# Nanobody substitutions against Carbon storage regulator

The target was Carbon storage regulator.

Target sequence: MLYIKARYMKDGVQHGREYTFGSDVIVKPGEVVSIGTAKAVVTAVDVPETEILPFREKLKKIDGKVEEE

Starting nanobody sequence: QVQLQESGGGLVQPGGSLRLSCAASGFTFSDYDMSWVRQAPGEGREWVSYIIAFPGITYYADSVKGRFTIARDNVKNTLYLLMDSLKSDDTAVYYCARDSSNLMVIGSTELLDVWGQGTQVTVSS

Folding the sequences together gives this model.
Amino acid sequence: MLYIKARYMKDGVQHGREYTFGSDVIVKPGEVVSIGTAKAVVTAVDVPETEILPFREKLKKIDGKVEEE
Amino acid sequence: QVQLQESGGGLVQPGGSLRLSCAASGFTFSDYDMSWVRQAPGEGREWVSYIIAFPGITYYADSVKGRFTIARDNVKNTLYLLMDSLKSDDTAVYYCARDSSNLMVIGSTELLDVWGQGTQVTVSS
Repeated sequence: MLYIKARYMKDGVQHGREYTFGSDVIVKPGEVVSIGTAKAVVTAVDVPETEILPFREKLKKIDGKVEEE
Repeated sequence: QVQLQESGGGLVQPGGSLRLSCAASGFTFSDYDMSWVRQAPGEGREWVSYIIAFPGITYYADSVKGRFTIARDNVKNTLYLLMDSLKSDDTAVYYCARDSSNLMVIGSTELLDVWGQGTQVTVSS
């Protein structure tokens, strides 16, 4: 499992805080991903597992990439 | 000064309802995820509910799902917990707390950085 950061989108634009998620797929900064019915833009990849490790089993994952822009 | 202050607790009969409020000051409330946590006598803290700053997604512990509703009012800088169908097991001190970690880890009390002083809820026949 990979670790990334993303921001939720409001009206097609990044909004709010940068959250850390897990991912089973490779993504790049700038790509749009889905989390339930919401969308987010990837802002960082390769987040160190040491930031997550005590909570790895509880970390939410993205659902996957949204089809290209 | 960052501060959270709970209110609205009290004594209620089983099956009753209460609304808890949490007034926030000293920080930009709308920017932070918020949580309700409770502590029954003699026990550790138990996570109850969580709400994301944006887009406002909510989460609940299984023990309260369907009975409790978390809500926030970013204009009034206030967090709410609407409790319905209360049971004796819900008797506890209820705390509101802020999560500044930005990890998408739901149900952890260890990541909460600012806590209120709590409000007592007692459900007794």

All structures and binding outcomes described here were computed predictions, and none was measured in an experiment.

Mutant 1. The substitution p.Gly107Leu (numbered sequentially along the chain) added a branched side chain in the binder's CDR3, where glycine had only grazed target Lys58. The modelled interaction got weaker, and the starting design remained the baseline. The mutant could not be placed reliably on the target, so its contacts were unknown. Glycine allows backbone shapes that leucine resists, and the loop may have needed that freedom.

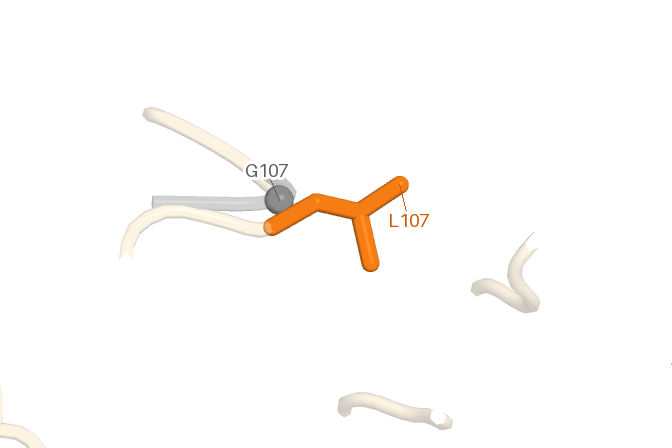
Close-up of p.Gly107Leu, with the old side chain gray and the new one orange; target residues, blue in close-ups, were too distant to be drawn here. These views use one predicted model apiece and draw its polar contacts as dashes; the discussion ignores those that don't recur across predictions.

Mutant 2. In p.Tyr59Ala + p.Leu103Val, two binder side chains were shortened: a CDR2 tyrosine that had rested against target Lys60 and a CDR3 leucine that had lain on target Thr20. The pair weakened the modelled interaction and was dropped. No dependable binding pose emerged. Both substitutions removed packing surface, which could explain the loss, but their shares could not be separated.

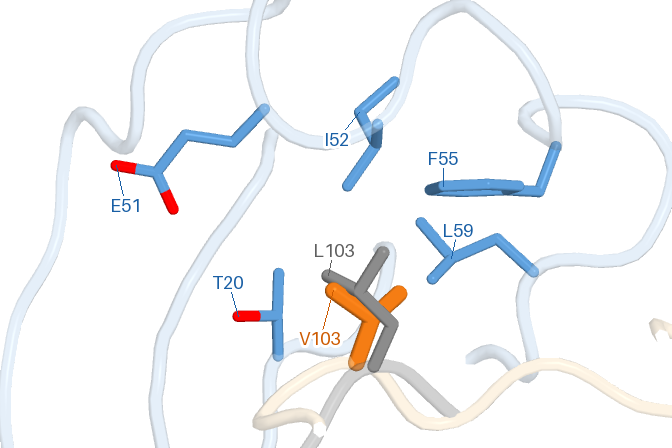
The p.Leu103Val site with target Thr20, Glu51, Ile52, Phe55 and Leu59.

Mutant 3. The pair p.Ile57Met + p.Val105Tyr replaced a CDR2 isoleucine touching target Tyr8 and a CDR3 valine nestled among target Phe55, Lys58 and Leu59. The modelled interaction came out weaker, leaving the baseline unchanged. The arrangement of the complex was uncertain. A tyrosine ring may have been too large for the space valine occupied, although the more flexible methionine could also have contributed.

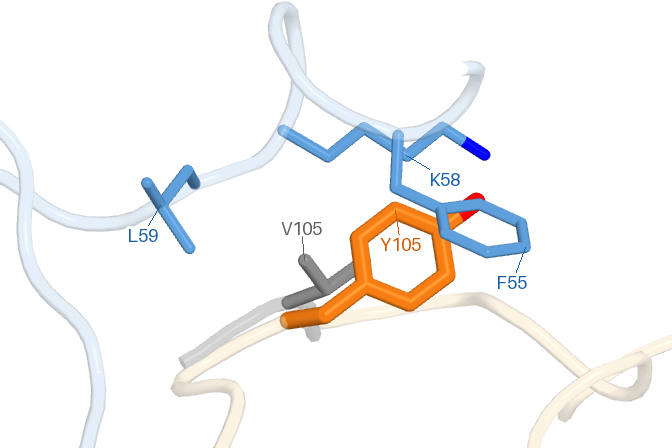
The p.Val105Tyr site with target Phe55, Lys58 and Leu59.

Mutant 4. With p.Asp33Lys, a charge was reversed in CDR1, where the aspartate had both packed against and hydrogen-bonded to Tyr19 on a target strand. The modelled interaction got stronger, and this mutant became the baseline. Lys33 gave up the hydrogen bond but still lay against Tyr19. Elsewhere, binder Ile106 gained a backbone-to-backbone hydrogen bond with target Lys58, while binder Tyr59 lost contact with target Lys60 and binder Val105 with target Leu59. Lysine's long chain and positive tip can suit an aromatic neighbour, but the benefit might equally have come from the way CDR3 settled.

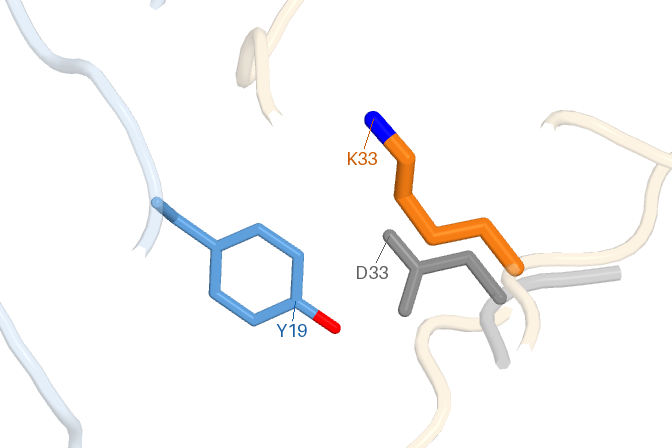
The p.Asp33Lys site beside target Tyr19.

Mutant 5. Both parts of p.Met104Pro + p.Glu110Asn fell in CDR3. The methionine had packed against target Tyr19 and Phe21 while its backbone hydrogen-bonded to the backbones of target Thr20 and Lys60; the glutamate had leaned on target Phe55. The modelled interaction became much weaker, and neither substitution was kept. There was no trustworthy pose to inspect. Proline lacks the amide hydrogen needed to donate a backbone hydrogen bond, making it the likelier cause, though the asparagine was never tested alone.

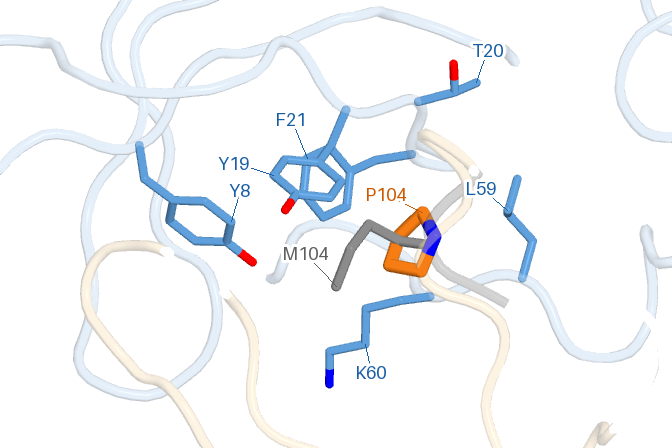
The p.Met104Pro site with target Tyr8, Tyr19, Thr20, Phe21, Leu59 and Lys60.

Mutant 6. The substitution p.Asn102Glu put an acid in CDR3, where asparagine had hydrogen-bonded to target Arg17 and paired its backbone with that of target Thr20. This strengthened the modelled interaction, so Glu102 joined Lys33 in the baseline. The glutamate kept the backbone pairing and exchanged the Arg17 bond for a salt bridge with target Lys5. It also sat close to the like charge of target Glu18. The attraction to Lys5, made possible by a longer, charged side chain, presumably outweighed that repulsion.

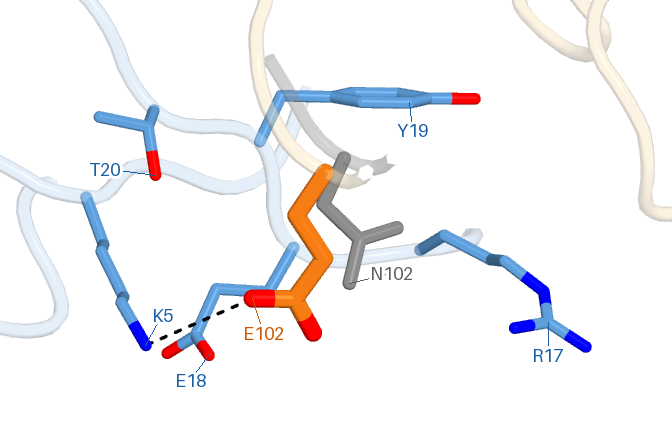
The p.Asn102Glu site with target Lys5, Arg17, Glu18, Tyr19 and Thr20.

Mutant 7. In p.Leu103Arg, a long, positively charged residue replaced the CDR3 leucine that had covered target Thr20. A much weaker modelled interaction resulted, and the leucine stayed. Arg103 hydrogen-bonded to the backbone of target Glu51 and touched target Ile52, but no longer packed against Thr20. These new contacts with a target loop apparently did not repay the lost nonpolar packing on the strand, or the cost of drawing a charge partly out of water.

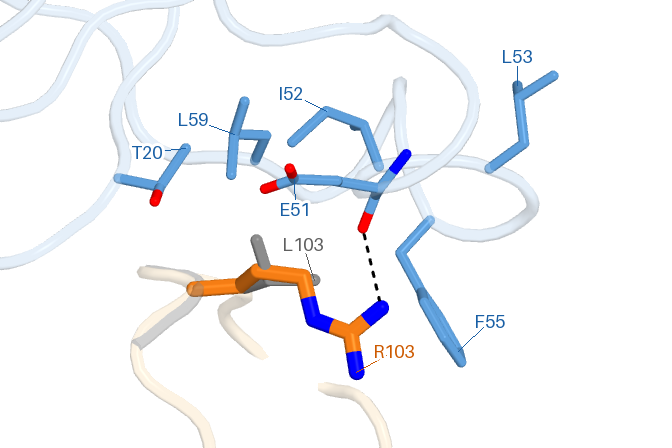
The p.Leu103Arg site with target Thr20, Glu51, Ile52, Leu53, Phe55 and Leu59.

Mutant 8. The combination p.Glu102Gln + p.Met104Glu moved a negative charge along CDR3. Binder Glu102 had formed the salt bridge with target Lys5, binder Met104 had lain against target Tyr19 and Phe21, and both had made backbone hydrogen bonds to the target. The modelled interaction weakened sharply, and the baseline stood. No reliable complex was predicted. Glutamine could not form a salt bridge, and a carboxylate at 104 probably suited the aromatic surroundings poorly, so either substitution or both could have been responsible.

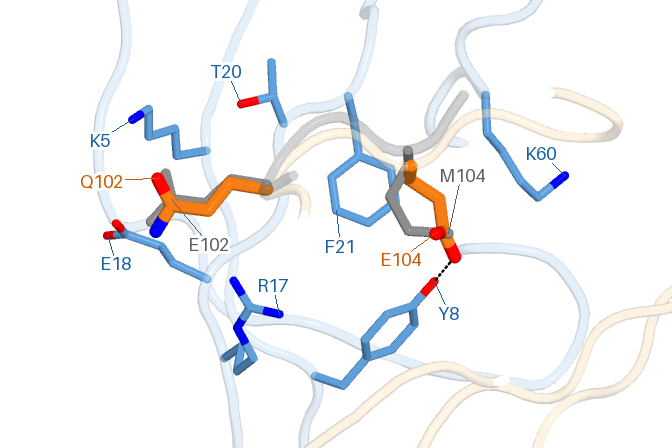
The p.Glu102Gln + p.Met104Glu sites with target Lys5, Tyr8, Arg17, Glu18, Thr20, Phe21 and Lys60.

Mutant 9. In p.Phe54Trp + p.Leu103Gln, the CDR2 ring that had contacted target Tyr8, Met9, Lys10 and His15 was enlarged, and the CDR3 leucine on target Thr20 became polar. The modelled interaction was far weaker than the baseline's, and the pair was discarded. Trp54 still packed against Tyr8, Lys10 and His15 and hydrogen-bonded to the Met9 backbone, while the backbone of binder Ser100 gained a hydrogen bond to target Arg17. Gln103 left Thr20 and bonded to the backbone of target Glu51. Its resemblance to Arg103 suggested that losing the leucine was costly again, but a penalty from tryptophan could not be excluded.

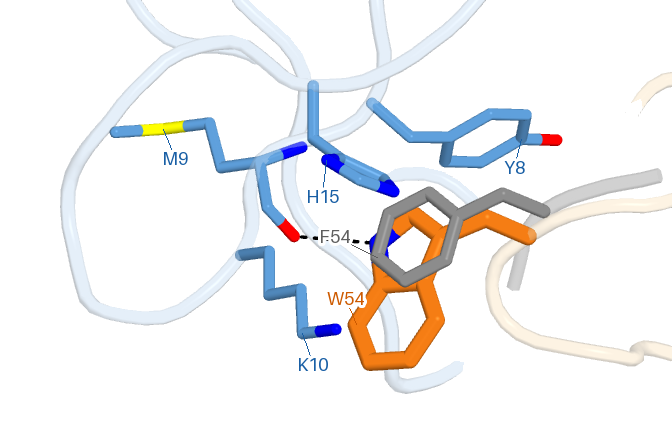
The p.Phe54Trp site with target Tyr8, Met9, Lys10 and His15.

Mutant 10. The substitution p.Tyr32Asp replaced a CDR1 tyrosine that, in the baseline, made only marginal contact with target Arg17. The modelled interaction got weaker, so the tyrosine was retained. Asp32 formed a salt bridge with Arg17, the backbone of binder Ser100 bonded to the same arginine, and binder Leu103 reached target Phe55. These gains did not explain the result. An exposed salt bridge may have been worth little, or the tyrosine may have supported the binder's own loops.

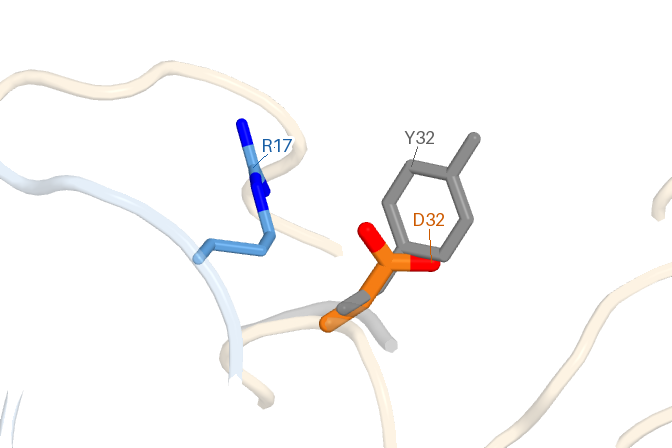
The p.Tyr32Asp site beside target Arg17.

Mutant 11. The pair p.Ile57Asp + p.Met104Tyr changed the CDR2 isoleucine resting on target Tyr8 and the CDR3 methionine lying against target Tyr19 and Phe21. The modelled interaction grew stronger, and both substitutions entered the baseline. Tyr104 preserved the backbone bonds to target Thr20 and Lys60 and packed against Tyr8, Tyr19, Phe21 and Lys60, whereas Asp57 scarcely reached Tyr8. The backbone of binder Ser100 also bonded to target Arg17, and binder Leu103 met target Phe55. A fuller fit of the tyrosine among the target's aromatic rings was a plausible reason, but neither substitution was made alone, so the gain belonged to the pair.

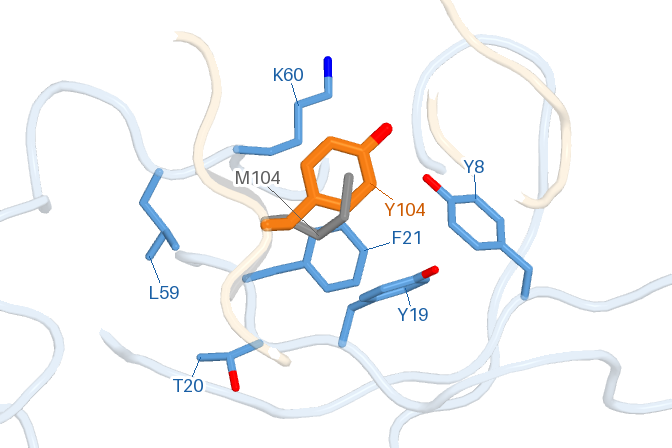
The p.Met104Tyr site with target Tyr8, Tyr19, Thr20, Phe21, Leu59 and Lys60.

Mutant 12. With p.Phe54Arg, a flexible cation took the place of the CDR2 ring that had sat against target Tyr8, Lys10 and His15. This greatly weakened the modelled interaction and was not carried forward. The binder had no well-defined position on the target. Arginine probably sacrificed the ring's packing while bringing a positive charge near that of Lys10.

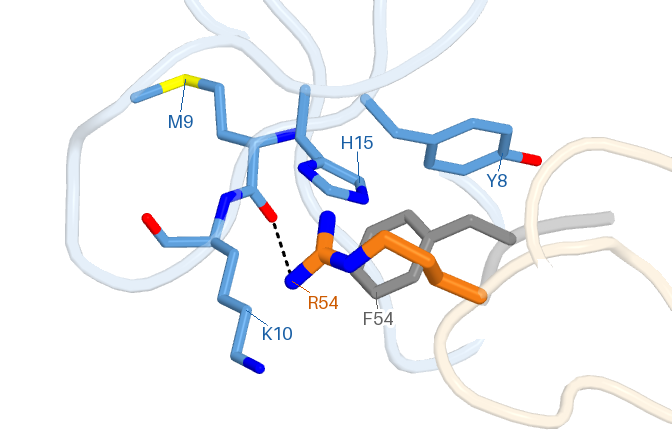
The p.Phe54Arg site with target Tyr8, Met9, Lys10 and His15.

Mutant 13. In p.Tyr104Gln + p.Glu110Phe, CDR3 lost one aromatic ring and acquired another. The tyrosine had contacted target Tyr8, Tyr19, Phe21 and Lys60, and the glutamate had touched target Phe55. The modelled interaction turned much weaker, and the baseline held. The predicted pose was too uncertain to interpret. Glutamine likely could not replace the tyrosine's broad packing face, while the separate effect of Phe110 remained unknown.

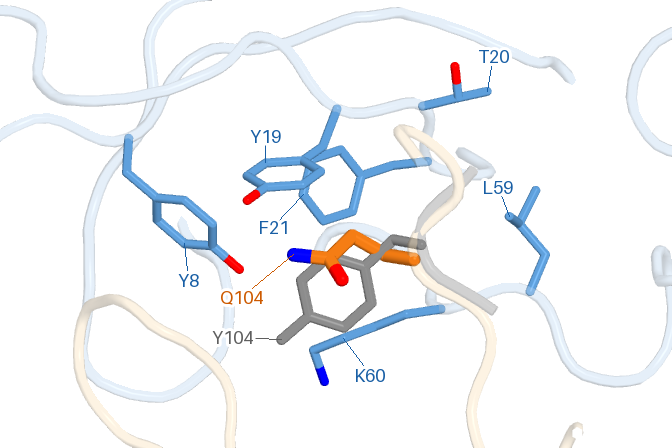
The p.Tyr104Gln site with target Tyr8, Tyr19, Thr20, Phe21, Leu59 and Lys60.

Mutant 14. The single substitution p.Tyr104Pro altered the binder residue whose ring had sat among the target's aromatics and whose backbone had bonded to target Thr20 and Lys60. The outcome was a far weaker modelled interaction, and Tyr104 stayed. No credible pose was obtained. Proline removed both the aromatic ring and the backbone hydrogen-bond donor, probably disrupting both kinds of contact, which supported the suspicion raised by mutant 5.

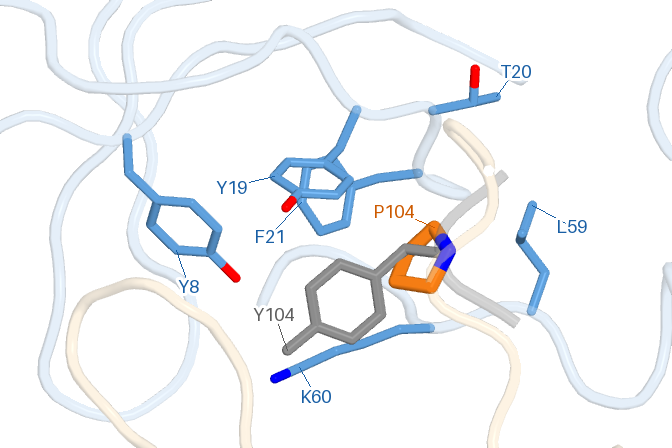
The p.Tyr104Pro site with target Tyr8, Tyr19, Thr20, Phe21, Leu59 and Lys60.

Mutant 15. The combination p.Tyr104His + p.Ser108Asp placed a smaller, more polar ring where tyrosine had met target Tyr8, Tyr19, Phe21 and Lys60, and an acid where a CDR3 serine had touched target Phe55. The modelled interaction weakened greatly, and neither was adopted. His104 kept the backbone bonds and the packing against Phe21 and Lys60. It hydrogen-bonded to Tyr8 but no longer packed against that ring or Tyr19, while Asp108 still rested on Phe55. The reduced aromatic packing may have outweighed the new bond, although the added charge at 108 could have shared the blame.

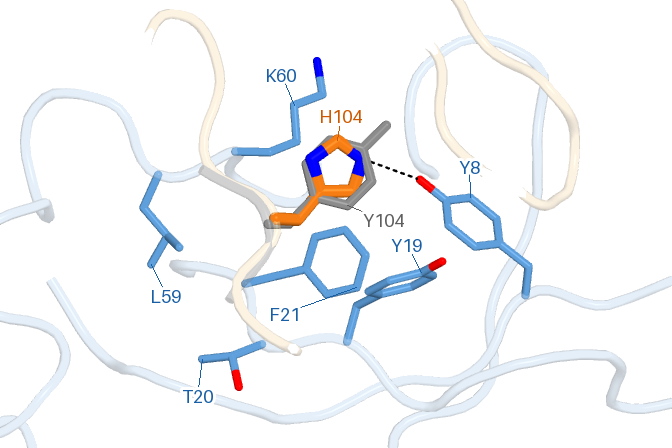
The p.Tyr104His site with target Tyr8, Tyr19, Thr20, Phe21, Leu59 and Lys60.

Mutant 16. In p.Tyr104Asp, a short acid replaced the CDR3 ring that had spanned target Tyr8, Tyr19, Phe21 and Lys60. The modelled interaction got much weaker, and the baseline was kept. Contacts could not be assigned with confidence. Aspartate was probably too small to fill the site and too strongly hydrated to sit among aromatic rings, even with Lys60 nearby.

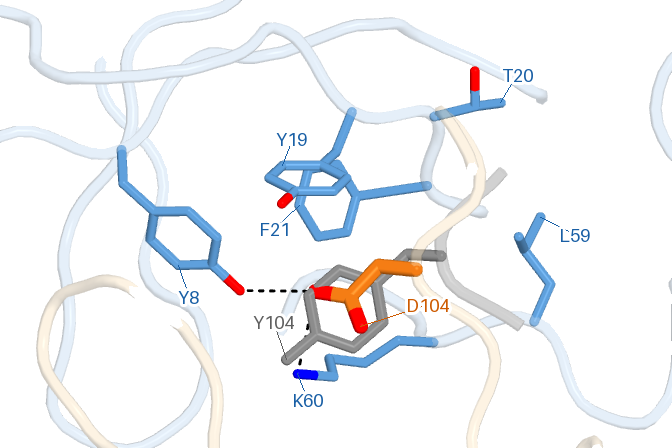
The p.Tyr104Asp site with target Tyr8, Tyr19, Thr20, Phe21, Leu59 and Lys60.

The best design overall was mutant 11, carrying p.Asp33Lys + p.Ile57Asp + p.Asn102Glu + p.Met104Tyr. Its modelled interaction was much stronger than that of the starting nanobody, and its interface was predicted with confidence.

Final sequence: QVQLQESGGGLVQPGGSLRLSCAASGFTFSDYKMSWVRQAPGEGREWVSYIIAFPGDTYYADSVKGRFTIARDNVKNTLYLLMDSLKSDDTAVYYCARDSSELYVIGSTELLDVWGQGTQVTVSS

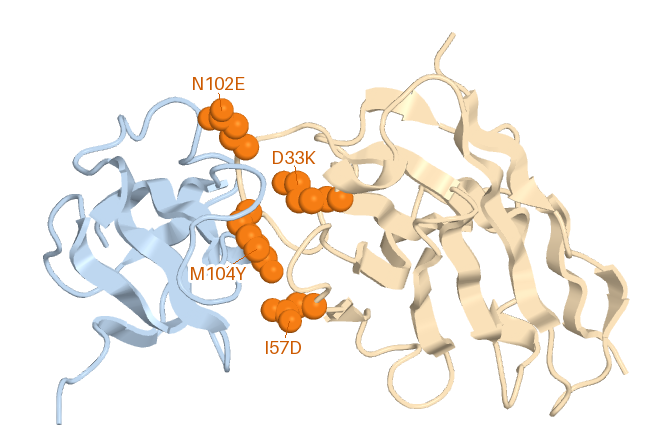
The whole final complex, with the target pale blue, the binder pale orange and the side chains that differ from the start shown as orange spheres.

The predictions favored a binder whose CDR3 gripped the target through its backbone, with binder residues 102 and 104 bonding to target Thr20, 104 to target Lys60, and 106 and 107 to target Lys58. At the centre, position 104 did best with a large, mostly nonpolar side chain against target Tyr8, Tyr19 and Phe21. Methionine served, and tyrosine, introduced together with Asp57, did better. Around it, the predictions preferred glutamate at 102 to reach target Lys5, leucine at 103 on target Thr20, and glycine at 107. Binder Val105, Ser108, Glu110 and Leu111 gathered around target Phe55, though none was varied alone. Outside CDR3, the favored residues were lysine at 33 on target Tyr19 and phenylalanine at 54 against target Tyr8, Lys10 and His15.

On the binder, the predictions argued against proline or aspartate at 104, arginine at 54 or 103, leucine at 107 and aspartate at 32. Evidence from paired substitutions also cast doubt on glutamate, glutamine or histidine at 104, valine or glutamine at 103, and a bulky ring at 105. Mutants that traded nonpolar packing at 103 or 104 for a new hydrogen bond were consistently predicted to bind much more weakly.